Our target is a bacterial protein annotated as containing the N-terminal domain of a type I restriction enzyme R protein. The site on it combines a hydrophobic patch, formed largely by strands and neighbouring helices, with loops that carry acidic side chains.

Here is the target sequence: MTLSTEDQVRDYAKEILGFDEIEENINQGTGQITTFNQLGFKEYSDKPDGWYLPKNMNDVAIILETKSEERDISKQIFIDELIKNIDIISSKYKKTIGILYNGKEIAIYKNKELIRVANKLQHMQ

The binder was a nanobody, and it began as follows: QLQLVESGGGLVQAGGSMRLSCAASRNIGFFRVGWHRQAPGKQRELVAKILLVFTDYADSVKGRFTISRDNTKNTVYLQMNSLKVEDTAVYYCAAGAIVGGFKYWGQGTQVTVSS

Structure prediction before any mutation:
């Protein structure tokens, strides 16, 4: 499967990471146009690529940013974008995970600290 | 297609300790993993869960139970200390993708705590 566009990467991440599941008491989804304001974070027009927002604010919240396959996710501009989104959700959640993914590499942040980089999601299929 | 097999259950006296194991058929490093239990006549309840470095516990077991993971063995553990008769149940290991619900379930292992 070719994951060359950001839309293709986001769709793959939706399936493999589980954002397409429906869980009671959790606001979760993926998209291009949903703003943080629409997700309950007043005055933020930023648009995450994926979100997992439990009603219990003591649980872990997750934010996803996807890039097309040719983008280097180690570039600071992409990391800063993810960190800003983490900062937005940190107004309500003490435990956050940020995910930056381009179809080839995944970077995972605990709050704002990079804790893992991996080259594939094969073991999750 | 992820298969989970629990082991380590059995009979134990109140106040004792027991460690349950959940062996996965493949790498579960990016999986959300949880232990659930179901006592006779009761609904199944989440006991503990682990997602990456984050853990969470039901109030009834906080301070007594510890969930952990050994990714080199594709195994998740539940260390149960200071066991009470009320902890008697079938314990199930469950897993799902990093986001989303618990999709994969083991067969369960019986834990019986005698007074």

Residues are numbered sequentially along each chain, without an antibody numbering scheme. Every structure and outcome I describe came from a structural model, so take them as plausible predictions that no experiment has checked.

In the starting design, Phe30 of CDR1 lay against the target's Ile108 and Met124. From CDR2, Leu51, Leu52 and Phe54 gathered around target Ile97, while Lys49 paired with target Asp59. CDR3 ran past target Leu17 towards the acidic Glu21 and Glu23. Each trial made one change to the best design so far.

The first trial, N27S, came out level with the start by the score. Asparagine and serine at this CDR1 position both only grazed target His123, so there was probably little to lose. Some neighbouring contacts shifted, but the starting design stayed.

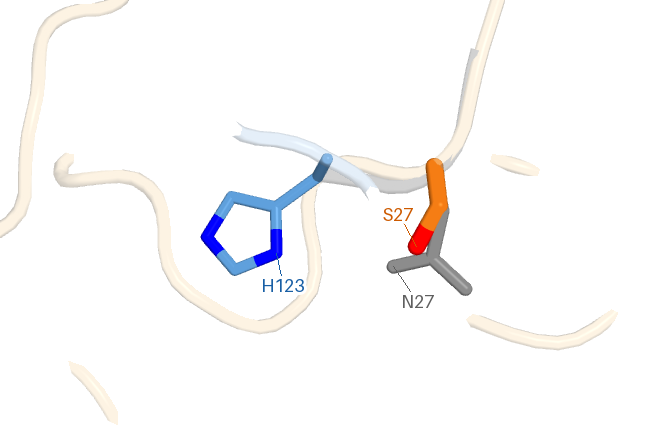
N27S beside target His123, with the old side chain in gray, the new one in orange and the target in blue. Dashes in these pictures mark polar contacts in a single prediction; the text counts only contacts that most of the models share.

Next came L51F, which was far inferior by the score. Leu51 in CDR2 had rested on target Ile97, and with phenylalanine there the model could not place the nanobody reliably. The larger, stiffer ring may not have fitted, and leucine was kept.

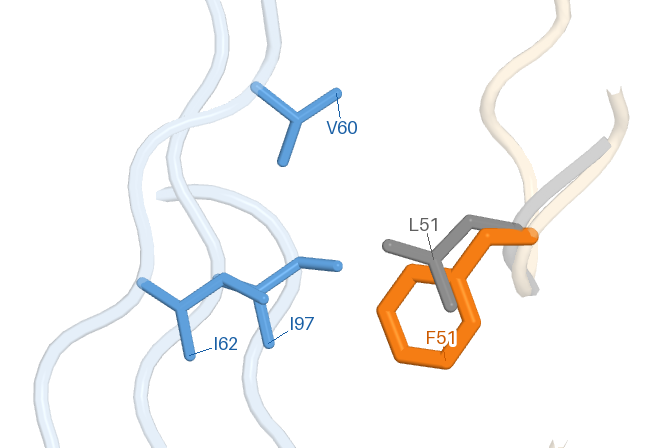
L51F laid onto the earlier design's pose, with target Val60, Ile62 and Ile97.

With F30L, the score was essentially unchanged. In CDR1, leucine kept the phenylalanine's contacts with target Ile108, Arg116 and Met124, but gave up Ala118 and His123. A smaller hydrophobic group apparently covered enough of this patch, although with no gain, Phe30 remained.

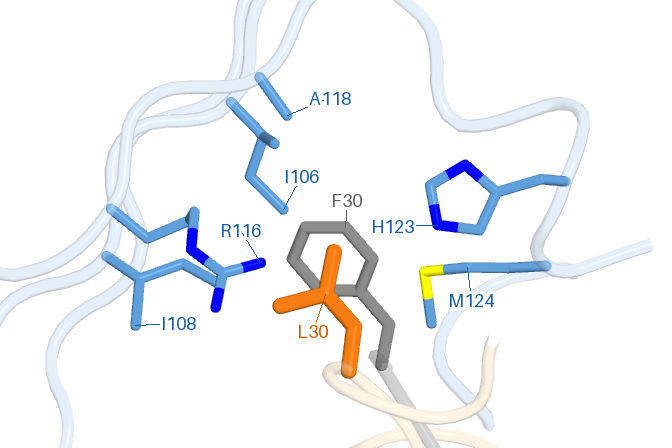
F30L among target Ile108, Arg116, Ala118, His123 and Met124.

V53A in CDR2 also tied with the start and was not adopted. Alanine leaned on target Lys110 as valine had, suggesting that valine's extra methyl groups contributed little.

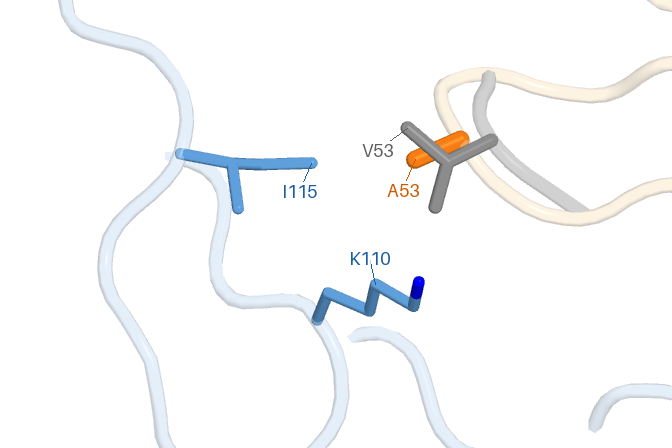
V53A with target Lys110 and Ile115.

Moving to CDR3, V99Y proved inferior by the score. Val99 had made a backbone-to-backbone hydrogen bond with target Leu17 while sitting against Gly18, Phe19, Tyr52 and Ile62. The tyrosine variant had no dependable pose, so I can only infer that its bulk interfered with that close approach. Valine stayed.

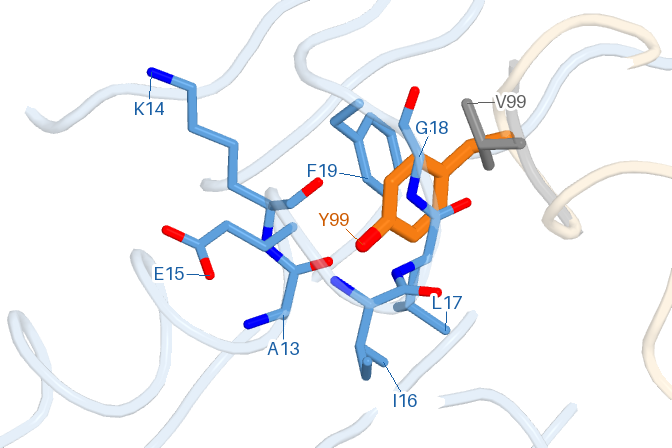
V99Y superimposed on the earlier design's pose, alongside target residues Ala13 to Phe19.

The change A97K gave a design that was superior by the score. Alanine at this CDR3 position had touched only target Leu17. Lysine kept that contact, reached Gly18, hydrogen-bonded to the backbone of Glu15 and formed a salt bridge with Glu21. Its hydrocarbon stem and charged tip seem well suited to a place where hydrophobic surface meets an acidic loop. Elsewhere, binder Leu51 picked up target Val60, while Gly101 lost its hydrogen bond and Lys103 its salt bridge to target Glu21. This became the best design so far.

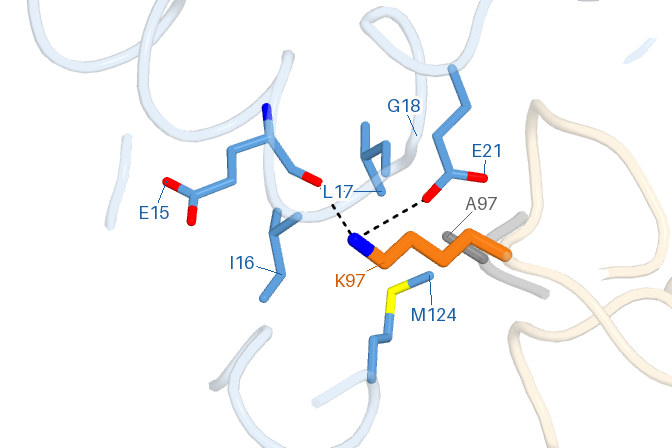
A97K with target Glu15, Leu17, Gly18 and Glu21.

On that background, I98L made no real difference to the score. Ile98 in CDR3 had contacted target Leu17, Ile99 and Met124, whereas leucine reached only Leu17. The contacts do not explain why that loss was tolerated. Isoleucine was retained.

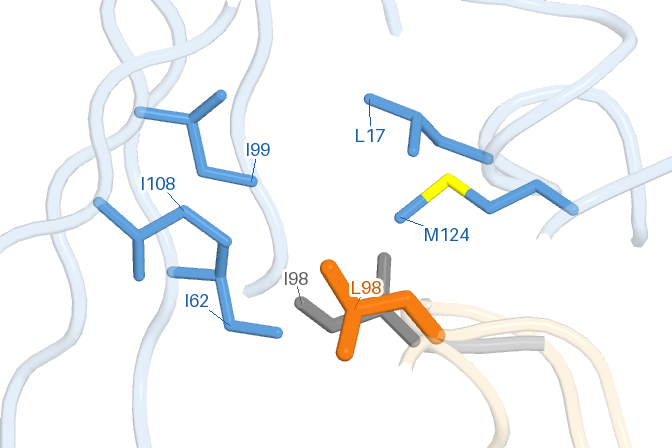
I98L near target Leu17, Ile99 and Met124.

K97G was far inferior by the score to the best design so far. Glycine hardly reached target Leu17, and the lysine's bonds to Glu15 and Glu21 were gone. Binder Gly101 and Lys103 recovered their bonds to target Glu21, evidently without making up the difference. Glycine may also have loosened the loop, and Lys97 stayed.

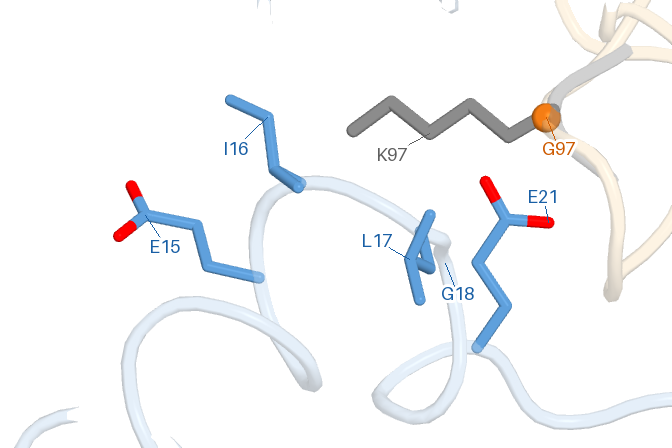
K97G facing target Glu15, Leu17, Gly18 and Glu21.

The score barely moved for G101A, further along CDR3. Alanine kept the backbone hydrogen bond to target Glu23, packed against that residue and added a hydrogen bond to Glu21. Binder Lys103 regained its salt bridge, while Leu51 slipped off target Val60. These exchanges brought no net benefit, so glycine remained.

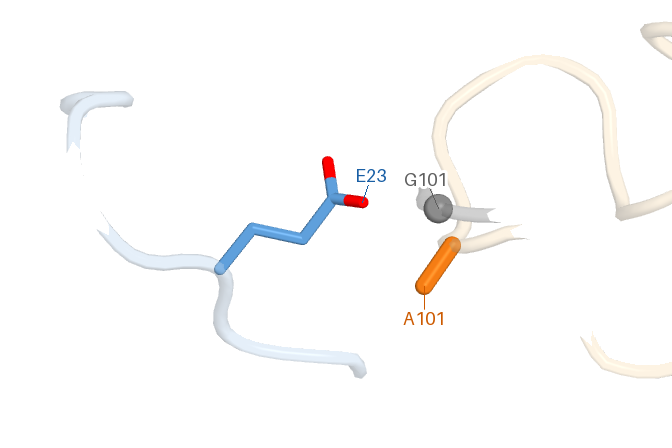
G101A next to target Glu23.

K103P turned out inferior by the score and was dropped. Lys103, near the end of CDR3, had lain against target Glu21, whereas proline made no lasting contact. Notice that binder Lys97 also lost its salt bridge to Glu21, though it now touched target Ile16. Proline restricts the backbone, so it may have disturbed the loop beyond its own position.

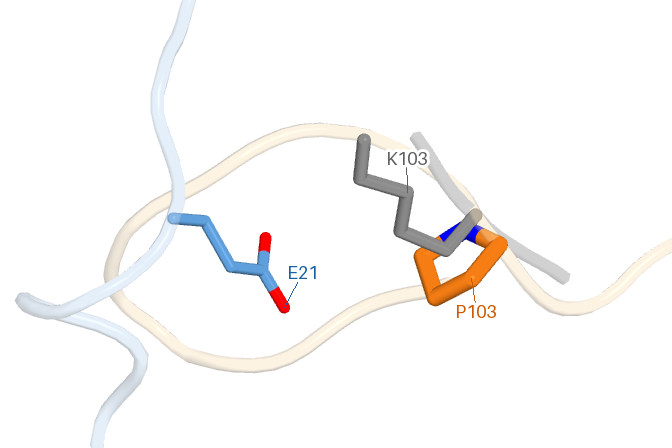
K103P with target Glu21.

Back in CDR1, R32Y was inferior by the score, and by a wide margin. Arg32 had rested against target Tyr52, and the tyrosine variant could not be positioned with confidence. Arginine's flexibility or its charge might have mattered, but this trial could not separate them. Arg32 was kept.

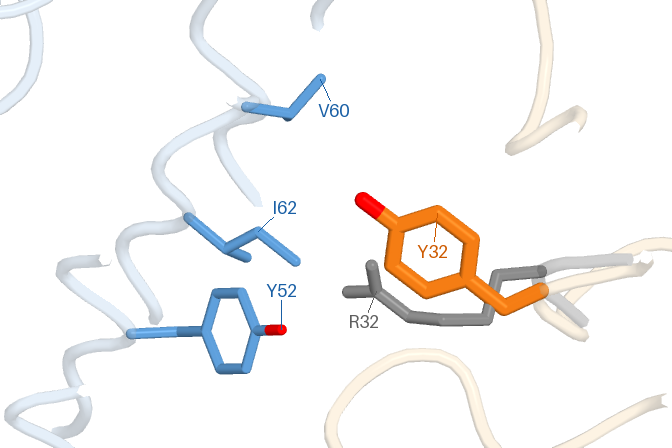
R32Y near target Tyr52, Val60 and Ile62.

F54G in CDR2 likewise gave a far inferior design by the score. The phenylalanine had spanned target Val60, Lys95, Ile97 and Lys110, and without it no reliable pose emerged. The ring probably anchored CDR2 on these hydrophobic side chains and lysine stems, and it stayed in place.

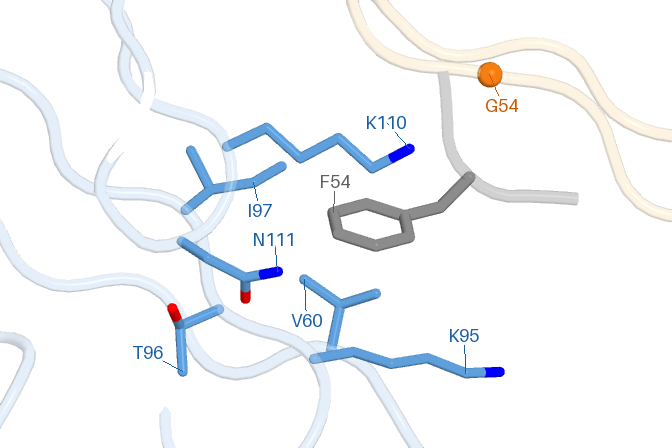
F54G among target Val60, Lys95, Ile97 and Lys110.

Then came K97W, inferior by the score. Tryptophan spread over target Ile16, Leu17, Met124 and Gln125, but lacked the lysine's hydrogen bond to Glu15 and its salt bridge to Glu21. Even with binder Lys103 bridging to Glu21 again, broader packing seemed a poor substitute, and lysine was retained.

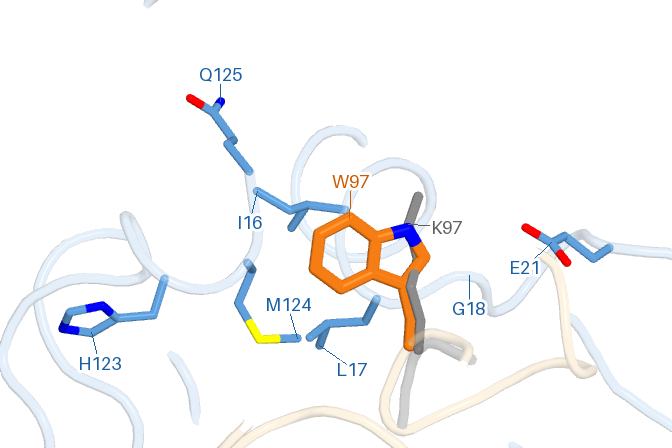
K97W with target Ile16, Leu17, Glu21, Met124 and Gln125.

By the score, F54M was also inferior. Methionine touched the same target residues as phenylalanine, namely Val60, Lys95, Ile97 and Lys110, although binder Leu51 lost its contact with Val60. The contacts explain little here; perhaps a flat, rigid ring filled the space better than a flexible chain. Phe54 stayed.

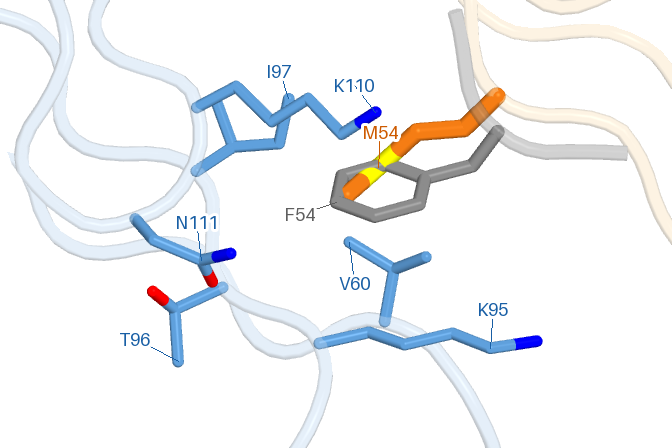
F54M against target Val60, Lys95, Ile97 and Lys110.

G29Y in CDR1 was neither superior nor inferior by the score. Glycine's backbone hydrogen bond to target Arg116 gave way to tyrosine packing on the same residue, and binder Phe30 traded target Arg116 for Ile106. It looked like an even exchange, and it was not carried forward.

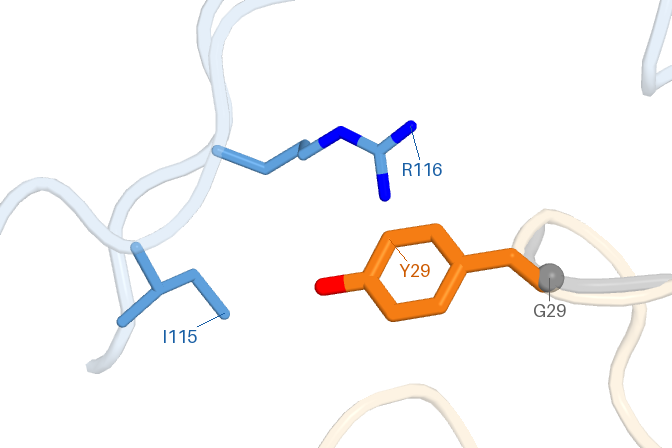
G29Y beside target Ile115 and Arg116.

V99A produced a design far superior by the score. Alanine preserved the backbone hydrogen bond to target Leu17 and the contacts with Phe19 and Tyr52, while giving up valine's packing on Leu17 and Gly18. Its backbone gained a hydrogen bond to target Gln28, and binder Gly101 regained one to Glu21. A smaller side chain plausibly let the CDR3 backbone settle against the target, which would also fit the earlier result with tyrosine. The best design so far now carried A97K+V99A.

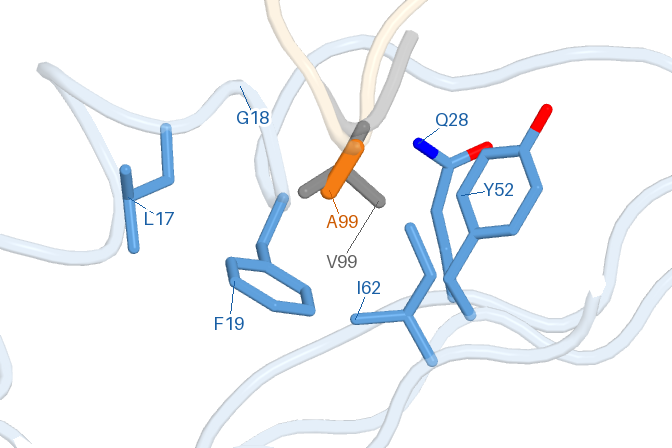
V99A with target Leu17, Gly18, Phe19, Gln28 and Tyr52.

Against that design, K97V was inferior by the score. Valine held on to target Leu17 but lost Gly18 and the polar links to Glu15 and Glu21. As with the other residues tried here, the likely shortcoming was the lack of a long, positively charged side chain. Lys97 remained.

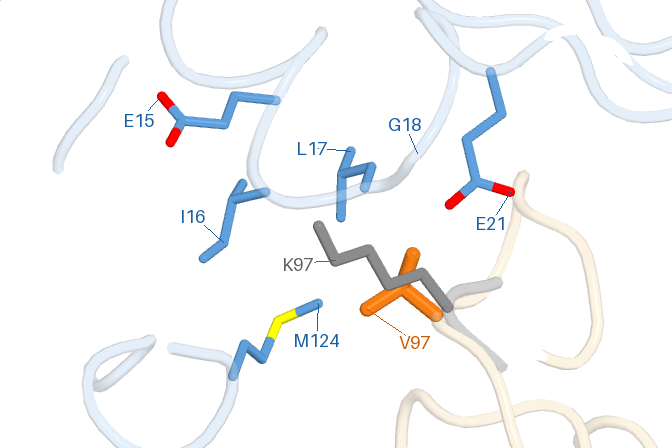
K97V near target Glu15, Leu17, Gly18 and Glu21.

The trial of F54D gave an inferior result by the score, and phenylalanine was kept. Aspartate still touched target Val60 and Lys110, even forming a salt bridge with the latter, but it lost Lys95 and Ile97. Binder Gly29 and Lys103 gained polar links to target Arg116 and Glu23, respectively. Apparently none of this repaid the loss of the ring from a largely hydrophobic spot.

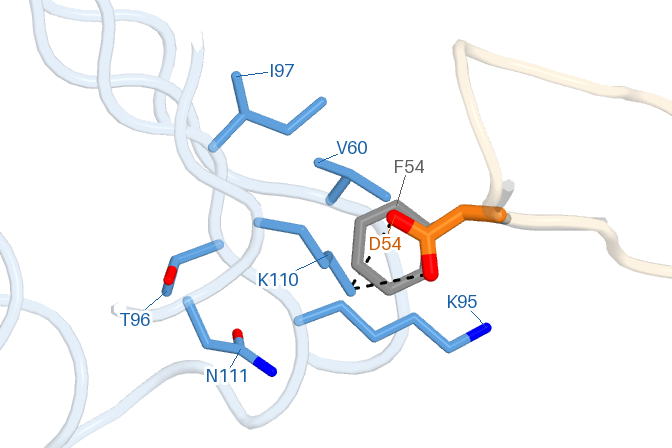
F54D with target Val60, Lys95, Ile97 and Lys110.

The best design overall was therefore A97K+V99A, far superior to the start by the score and with a confidently predicted interface. Here is its sequence: QLQLVESGGGLVQAGGSMRLSCAASRNIGFFRVGWHRQAPGKQRELVAKILLVFTDYADSVKGRFTISRDNTKNTVYLQMNSLKVEDTAVYYCAAGKIAGGFKYWGQGTQVTVSS

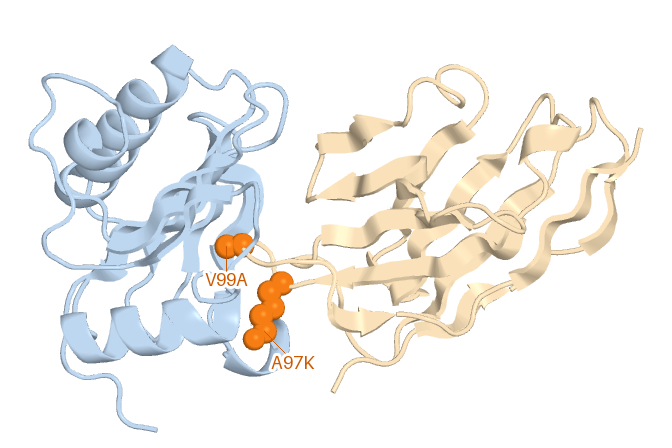
The whole final complex, with the target in pale blue, the binder in pale orange and the A97K+V99A side chains as orange spheres.

So what did this target want from a binder? In CDR3, the predictions favored a long, positive side chain at position 97, reaching across target Leu17 to Glu15 and Glu21. They favored a small one at 99, where the backbone bonded to target Leu17 and Gln28. In CDR2 they preferred an aromatic ring at 54 and leucine at 51, both against target Ile97. In CDR1 they preferred arginine at 32 beside target Tyr52, and accepted either phenylalanine or leucine at 30.

Binder positions 27, 29, 53, 98 and 101 each tolerated the one change tried, without benefit. For predicted binding, the things to avoid were large rings at 51 and 99, tyrosine at 32, proline at 103, and giving up either the lysine at 97 or the ring at 54, even for a replacement that offered new contacts of its own.